# Designing a minibinder for a YdhG-like domain

The target is a bacterial YdhG-like domain-containing protein.

Target sequence: MNKYETVEKYIASQPSKQSEILQKIRELVKAEMPDAEEAMGYGVASFRLNGKPLLYYAAFKNHIGIYPVPKADGKLADEIKKYQTGKGTMQFILDKPIPYNFIKSLVRARRDENITR

Starting binder sequence: GLSEEEEEKFEEELEEFVTLVEFLKEILKEIREAGDLKAEISMLKIRIKMFKEELEKKKDTNKRATKFLKEVIKAFEERVKILEKKLAAQ

The predicted pose of the binder on its target:
């Protein structure tokens, strides 16, 4: 039908470097939250938890985008400022180290928002 | 009118849709810059379908979110019409 029917096909269709990073993000979310449901959402890779959106993640020419920015304070909020562009999106430049431990913290923060909402 | 709690929830929900659309437009911008008309049409149609589904869920609850989603759908549908004319002219 189209190349974005599944998250696996979407990731495989991306350039090698973006594909590798997206796959690592996919695997860390699966490991952190085995009950999260992966699906294509609005034409990009996503996870849902208990029927609510957890995150969207996508390849761009020169970066990886992650949406949404979670509500945060303290150390996590300071770290978010390093990557945030616009109101709801974070960008991770391909030519810089990808901060997977920080991304894990974002996912946990999003889970916590979904529980209190 | 709405209670203070209901108003806060509705504003939060609207803001989530606004920021989601901003994120999705960034992805569309790269497809548009690459000049792939078929890919852009396909992505827009996927998004129109999903936003219409979301609109059905909201039609009796959050009128501000409903209004915003209708405007997004209309804009995307107009873009699809323009692109389909371009494609047919090639």
């Amino acid at each position: 039908m189209n190349k974005y029917e599944t998250v696996e096909k979407y990731i495989a269709s991306q350039p090698s470097k973006q594909s590798e990073i997206l796959q690592k993000i996919r695997e860390l979310v699966k490991a952190e939250m085995p009950d999260a449901e992966e699906a294509m959402g609005y034409g990009v890779a996503s996870f849902r938890l208990n029927g609510k959106p957890l995150l969207y993640y996508a390849a761009f020419k020169n970066h990886i985008g992650i949406y949404p920015v979670p509500k945060a304070d303290g150390k996590l909020a300071d770290e978010i400022k390093k990557y945030q562009t616009g109101k709801g999106t974070m960008q991770f430049i391909l030519d810089k180290p990808i901060p997977y431990n920080f991304i894990k913290s974002l996912v946990r923060a999003r889970r916590d928002e979904n529980i209190t909402r | 009118g709405l209670s203070e709690e209901e108003e806060e929830k509705f504003e939060e929900e609207l803001e989530e849709f606004v920021t989601l659309v901003e994120f999705l437009k960034e992805i569309l911008k790269e497809i548009r810059e690459a000049g792939d008309l078929k890919a852009e049409i396909s992505m827009l149609k996927i998004r129109i379908k999903m936003f219409k589904e979301e609109l059905e869920k909201k039609k009796d609850t959050n009128k501000r979110a409903t209004k915003f989603l209708k405007e997004v759908i209309k804009a995307f549908e107009e873009r699809v019409k323009i692109l389909e004319k371009k494609l047919a002219a090639q």

Nobody has measured binding here, so every structure and outcome below is a computed prediction.

## The first two helices

What should we expect from the binder swaps E16L and F23H? Much weaker predicted binding. In the starting design, Glu16 forms a salt bridge with target Arg117, while Phe23 nestles among target Tyr56, Phe60, Gly65, Tyr67 and Thr89. Leucine cannot pair with a charge, and histidine is more polar than phenylalanine, so either swap could be costly. This candidate cannot be placed reliably on the target, and the start remains the template, the design that each new candidate builds on and is compared with.

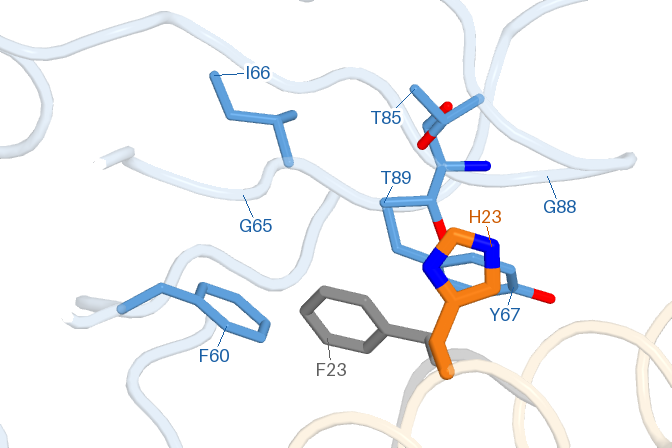
F23H laid onto the earlier design's pose near target Phe60, Tyr67 and Thr89, with the old side chain gray, the new one orange and target residues blue. In every panel, a dashed line is a polar contact in that particular model; the text follows the consensus of the predictions, so the two can differ.

What do I31R and M43Y do to binding? They strengthen it, in the prediction. Binder Ile31 had no lasting contact, but Arg31 hydrogen-bonds to the backbone of target Gly43. On helix 2, Met43 lay against target Tyr4 and Gly43, whereas Tyr43 leans on target Tyr42 and hydrogen-bonds to its backbone. Both new side chains can donate hydrogen bonds, which plausibly suits this loop's backbone. The pose shifts, drawing binder Thr19 away from target Tyr67 and toward Gly88. This candidate becomes the template.

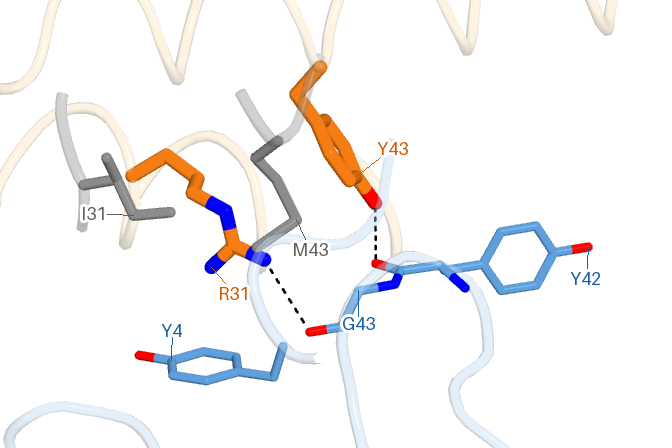
M43Y and I31R beside target Tyr4, Tyr42 and Gly43.

Do E26D and I27V help, hurt or make no difference? They are predicted to hurt badly. Binder Glu26 rests on target Phe60 and hydrogen-bonds to His63 and Gln91, while binder Ile27 touches target Val44 and Phe60. Each swap removes a carbon, perhaps loosening the fit around Phe60, but no trustworthy pose emerges to show which matters.

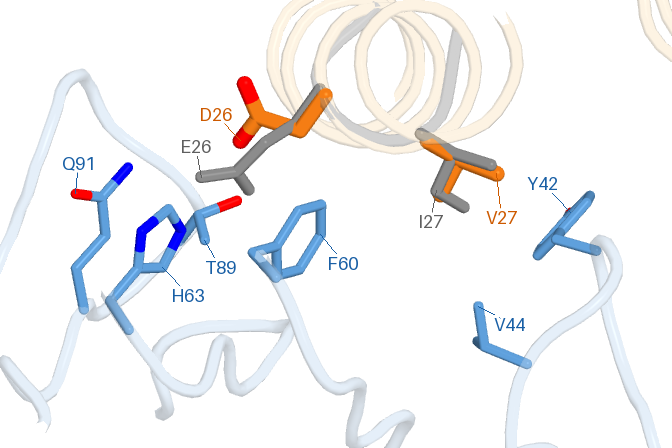
E26D and I27V near target Val44, Phe60, His63 and Gln91.

Is the candidate with E4K and F23I predicted to be the better binder? No, it is predicted to be worse. Binder position 4 makes no sustained contact with either side chain. Ile23 keeps Phe23's contacts with target Val44, Tyr56 and Tyr67, but trades Thr89 for Tyr42. The binder shifts, and its Thr19 leaves target Lys87 and Gly88. A branched side chain may fill this aromatic pocket less well than a flat ring.

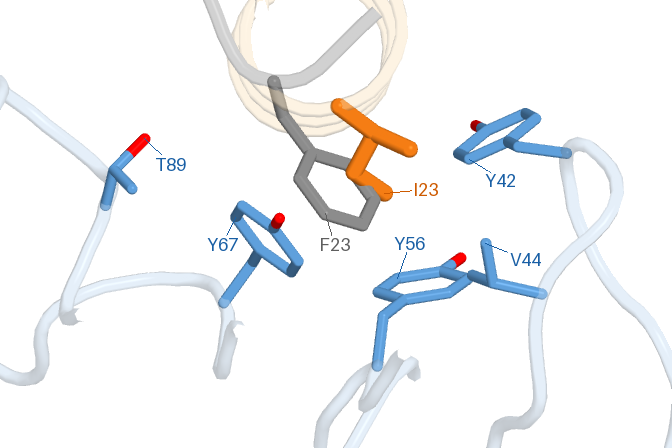
F23I among target Tyr42, Val44, Tyr56, Tyr67 and Thr89.

## The glutamates facing target Lys71 and Lys87

Would adopting E12Q and E22A improve the template? No, the prediction is a setback. Binder Glu12 forms a salt bridge with target Lys71, which neutral Gln12 only grazes. Binder Glu22 lies along target Gly86 and Thr89 and hydrogen-bonds to the backbone of Lys87 and Gly88, whereas Ala22 merely brushes Lys87. Both swaps give up polar interactions, and either could explain the decline.

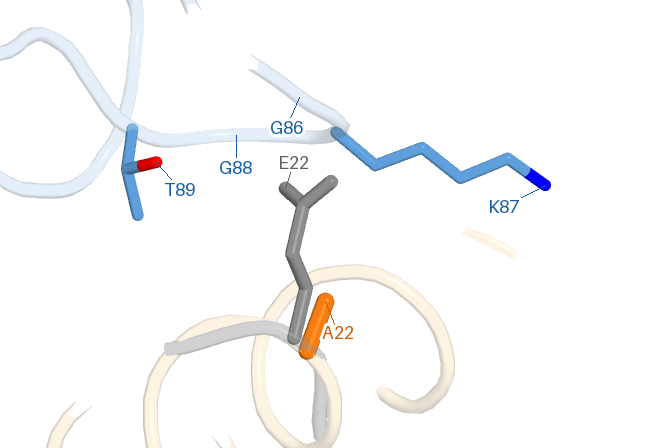
E22A beside target Gly86, Lys87, Gly88 and Thr89.

Is E12L with V18L an upgrade? No, it is a steep predicted downgrade. Binder Leu12 cannot keep the salt bridge and hardly reaches target Lys71, and binder Glu22 slips off target Thr89. Position 18 stays out of the interface as either valine or leucine. Both replacements for Glu12 have now fared poorly, suggesting that its charge matters, though neither was tested alone.

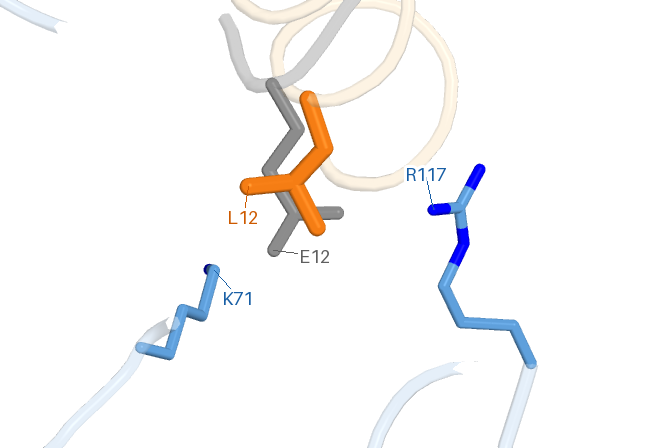
E12L near target Lys71 and Arg117.

## Between target Tyr42 and Tyr67

What is the expected effect of L20Q and I27W? They are expected to diminish binding sharply. Binder Leu20 touches both target Tyr42 and Tyr67, and its backbone hydrogen-bonds to Tyr67. Gln20 keeps only Tyr42. Binder Trp27 abandons Ile27's place against target Val44 and Phe60 for Gly43, perhaps because it is too bulky. The pose moves, and despite new salt bridges from binder Glu12, binder Glu15 ends up near the like charge of target Glu113.

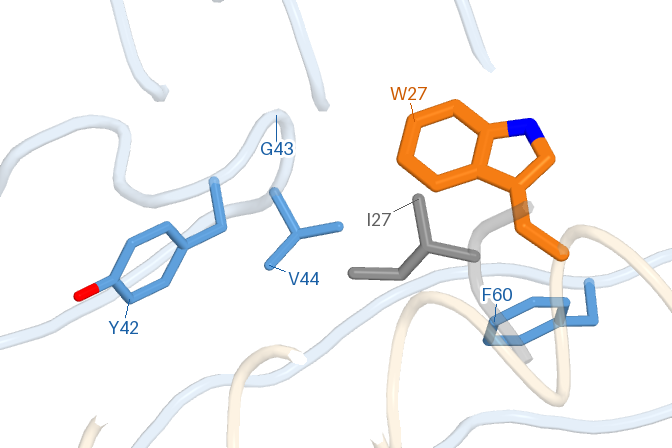
I27W near target Tyr42, Gly43, Val44 and Phe60.

What happens to binding with L20E and M50Q? It weakens greatly in the model. Binder Glu20 gains a hydrogen bond to target Tyr42 and keeps the backbone bond to Tyr67, but loses leucine's snug contact with that ring. On helix 2, Gln50 gives up Met50's contact with target Tyr42. The new hydrogen bond probably cannot repay the cost of putting polar groups where greasy ones covered the tyrosines.

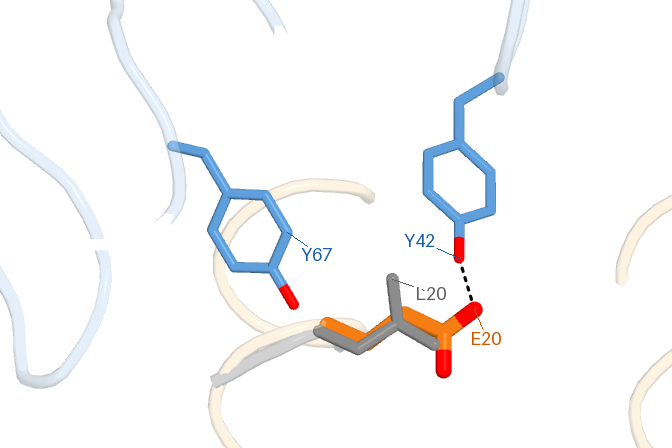
L20E with target Tyr42 and Tyr67.

How do L20R and E22S rate? They hurt predicted binding severely. Binder Arg20 loses both target tyrosines and only skims Pro68. The shorter Ser22 holds on to target Gly88 but not the rest of Glu22's loop contacts. As the pose shifts, binder Phe23 leaves target Thr89 and binder Ile27 leaves Val44. Neutral, acidic and basic polar replacements for Leu20 have all appeared in weaker candidates, hinting that this site favors a hydrophobic side chain.

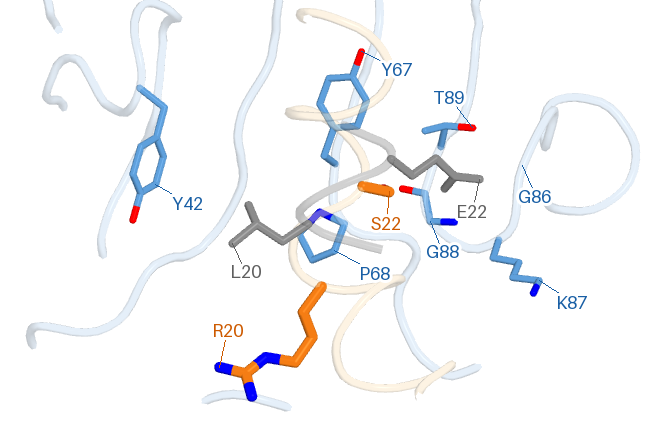
E22S and L20R near target Tyr42, Tyr67, Pro68 and the loop from Gly86 to Thr89.

## Around target Phe60 and Tyr42

Does the candidate with E26D and R47M come out ahead? Yes, it is predicted to bind better. Binder Asp26 stays against target Phe60 but drops the hydrogen bonds to His63 and Gln91. Arg47 made only glancing contact with target Tyr42, whereas Met47 settles against it, as suits a flexible, nonpolar side chain. The pose shifts, restoring hydrogen bonds from binder Thr19 and the Glu16 backbone to target Tyr67, while binder Glu22 loses its bonds to the Lys87 loop.

Both swaps enter the template. Since Asp26 is tolerated here, I27V looks more suspect in the earlier pairing, although Met47 might be compensating.

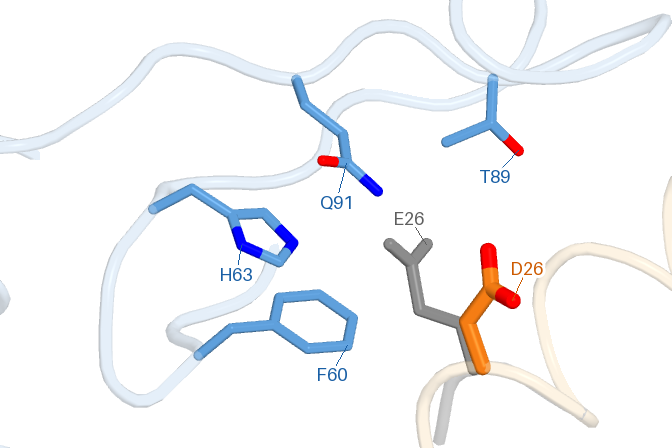
E26D near target Phe60, His63, Thr89 and Gln91.

Would taking on E15D and L20A improve the template? No, it would be a major predicted setback. Binder Asp15 forms a salt bridge with target Lys87, which Glu15 scarcely reached. Ala20 retains Leu20's contact with target Tyr42 and the backbone bond to Tyr67, but no longer lies against the Tyr67 ring. Binder Ile46 also loses target Tyr42. Alanine is nonpolar, so size seems to matter at position 20 as well.

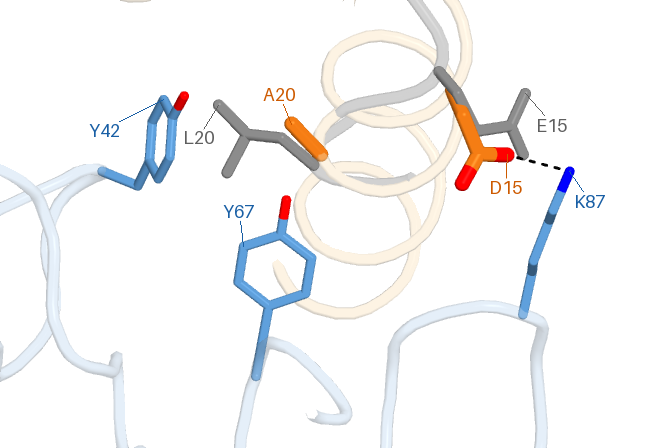
L20A and E15D with target Tyr42, Tyr67 and Lys87.

Is E4K with F23I an upgrade on this newer template? No, the predicted downgrade is large this time. Binder Lys4 again stays clear of the target. Ile23 keeps target Tyr56 and Tyr67 but exchanges Phe60 and Thr89 for Tyr42 and Val44. The binder moves, breaking the salt bridges from its Glu12 to target Lys71 and from its Glu16 to Arg117. The Phe23 ring may help hold the whole helix in position.

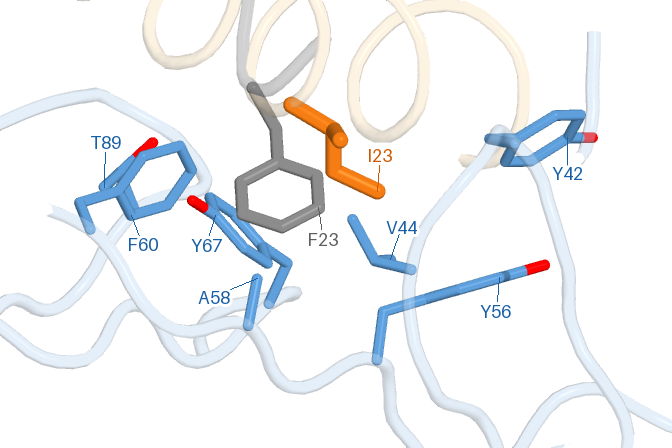
F23I among target Tyr42, Val44, Tyr56, Phe60, Tyr67 and Thr89.

What should we expect from M50F, E78K and L83V together? They are expected to enhance binding. Binder Phe50 touches target Gly41 and Tyr42, as Met50 did, and its ring may cover that surface more fully. Positions 78 and 83, on helix 3, have no regular target contact before or after. Elsewhere, binder Phe23 gains target Gly65, and binder Ser42 and Tyr43 reach target Tyr4. Phe50 is the most direct explanation, but the swaps were never separated, and all three join the template.

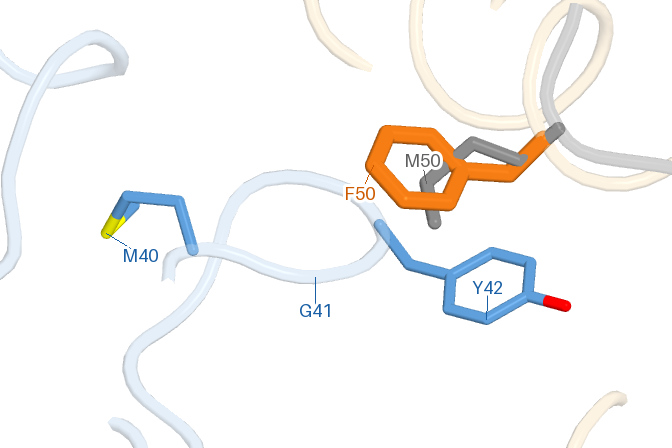
M50F beside target Met40, Gly41 and Tyr42.

## Along helix 1

What do F23V and E30V do to binding? They weaken it drastically, by prediction. Binder Val23 touches target Val44, Tyr56 and Tyr67 but loses Phe60, Gly65 and Thr89. Val30 keeps target Phe60 while giving up Glu30's contact and backbone hydrogen bond with target Lys61. The pose shifts and the salt bridges of binder Glu12 and Glu16 break, much as in the last F23I candidate, again suggesting that the ring at position 23 anchors the helix.

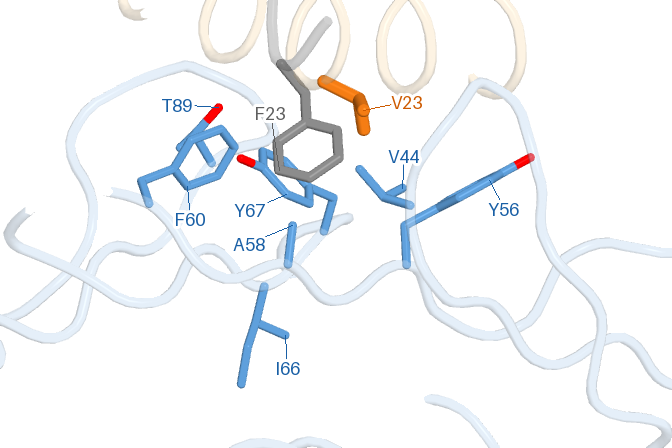
F23V among target Val44, Tyr56, Phe60, Tyr67 and Thr89.

Do E16R and A39G help or hurt? They are predicted to hurt a great deal. Binder Arg16 loses Glu16's salt bridge with target Arg117, which it would tend to repel, along with the backbone hydrogen bond to Tyr67. Gly39 forfeits Ala39's faint contact with target Tyr4 and may make helix 2 less stable. Binder Glu22 regains the Lys87 loop, but binder Phe23 loses target Phe60 and Gly65.

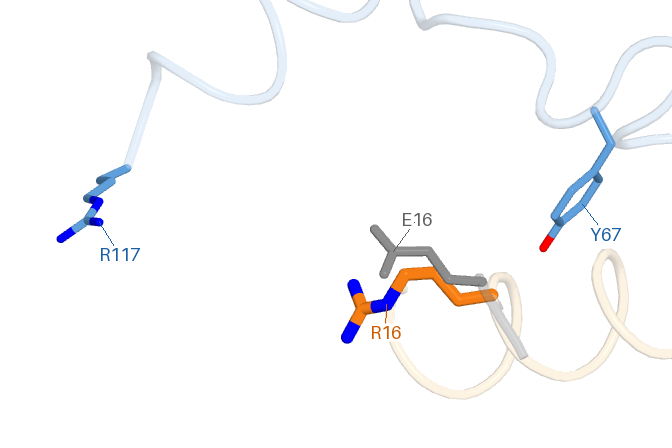
E16R near target Tyr67 and Arg117.

Is the candidate with V18I and E22P predicted to be the better binder? No, it is predicted to be far worse. Binder position 18 remains away from the target, and Pro22 loses only Glu22's light touch on target Lys87. Binder Thr19 and Ser42 also let go of target Gly88 and Tyr4, respectively. These small changes hardly explain the result. Proline lacks the backbone NH that a helix relies on, so it may distort helix 1 right beside Phe23.

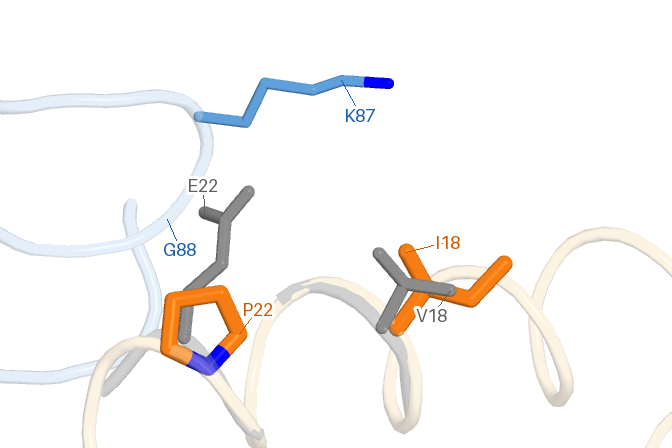
E22P and V18I with target Lys87 and Gly88.

## What this target wants from a binder

The best design carries I31R, M43Y, E26D, R47M, M50F, E78K and L83V. It is predicted to bind far better than the start, with a confidently modelled interface.

Final binder sequence: GLSEEEEEKFEEELEEFVTLVEFLKDILKERREAGDLKAEISYLKIMIKFFKEELEKKKDTNKRATKFLKEVIKAFEKRVKIVEKKLAAQ

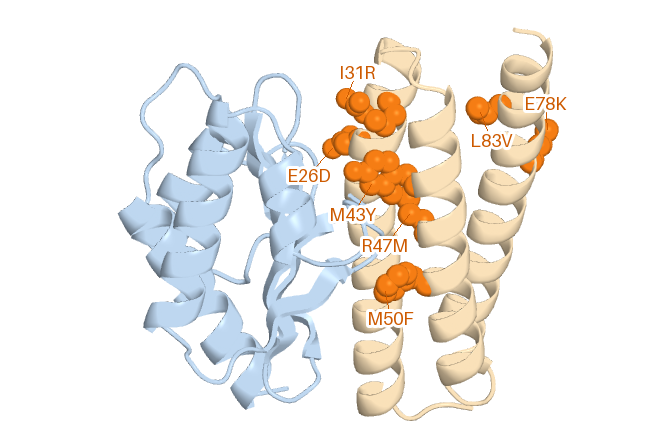
The final complex, with the target pale blue, the binder pale orange and side chains that differ from the start shown as orange spheres.

Because swaps always came in groups, the lessons for individual positions are inferences. On helix 1, the predictions favor a hydrophobic core: Phe23 among target Tyr56, Phe60 and Tyr67, Leu20 between target Tyr42 and Tyr67, and the medium-sized Ile27 against Phe60. Around that core they favor polar anchors, with binder Glu12 facing target Lys71, Glu16 facing Arg117, Thr19 bonding to Tyr67 and Glu30 bonding to the Lys61 backbone.

On helix 2, they favor aromatic and nonpolar cover for the target's Tyr42 loop and nearby Tyr4, supplied by binder Tyr43, Ile46, Met47, Phe50 and Phe51.

The predictions argue against replacing Phe23 with anything smaller, making position 20 polar or tiny, resizing Ile27, removing the negative charge at 12 or 16, and putting proline in the middle of helix 1. They also suggest that a new hydrogen bond or salt bridge is a poor trade for close nonpolar contact with this target's aromatic rings.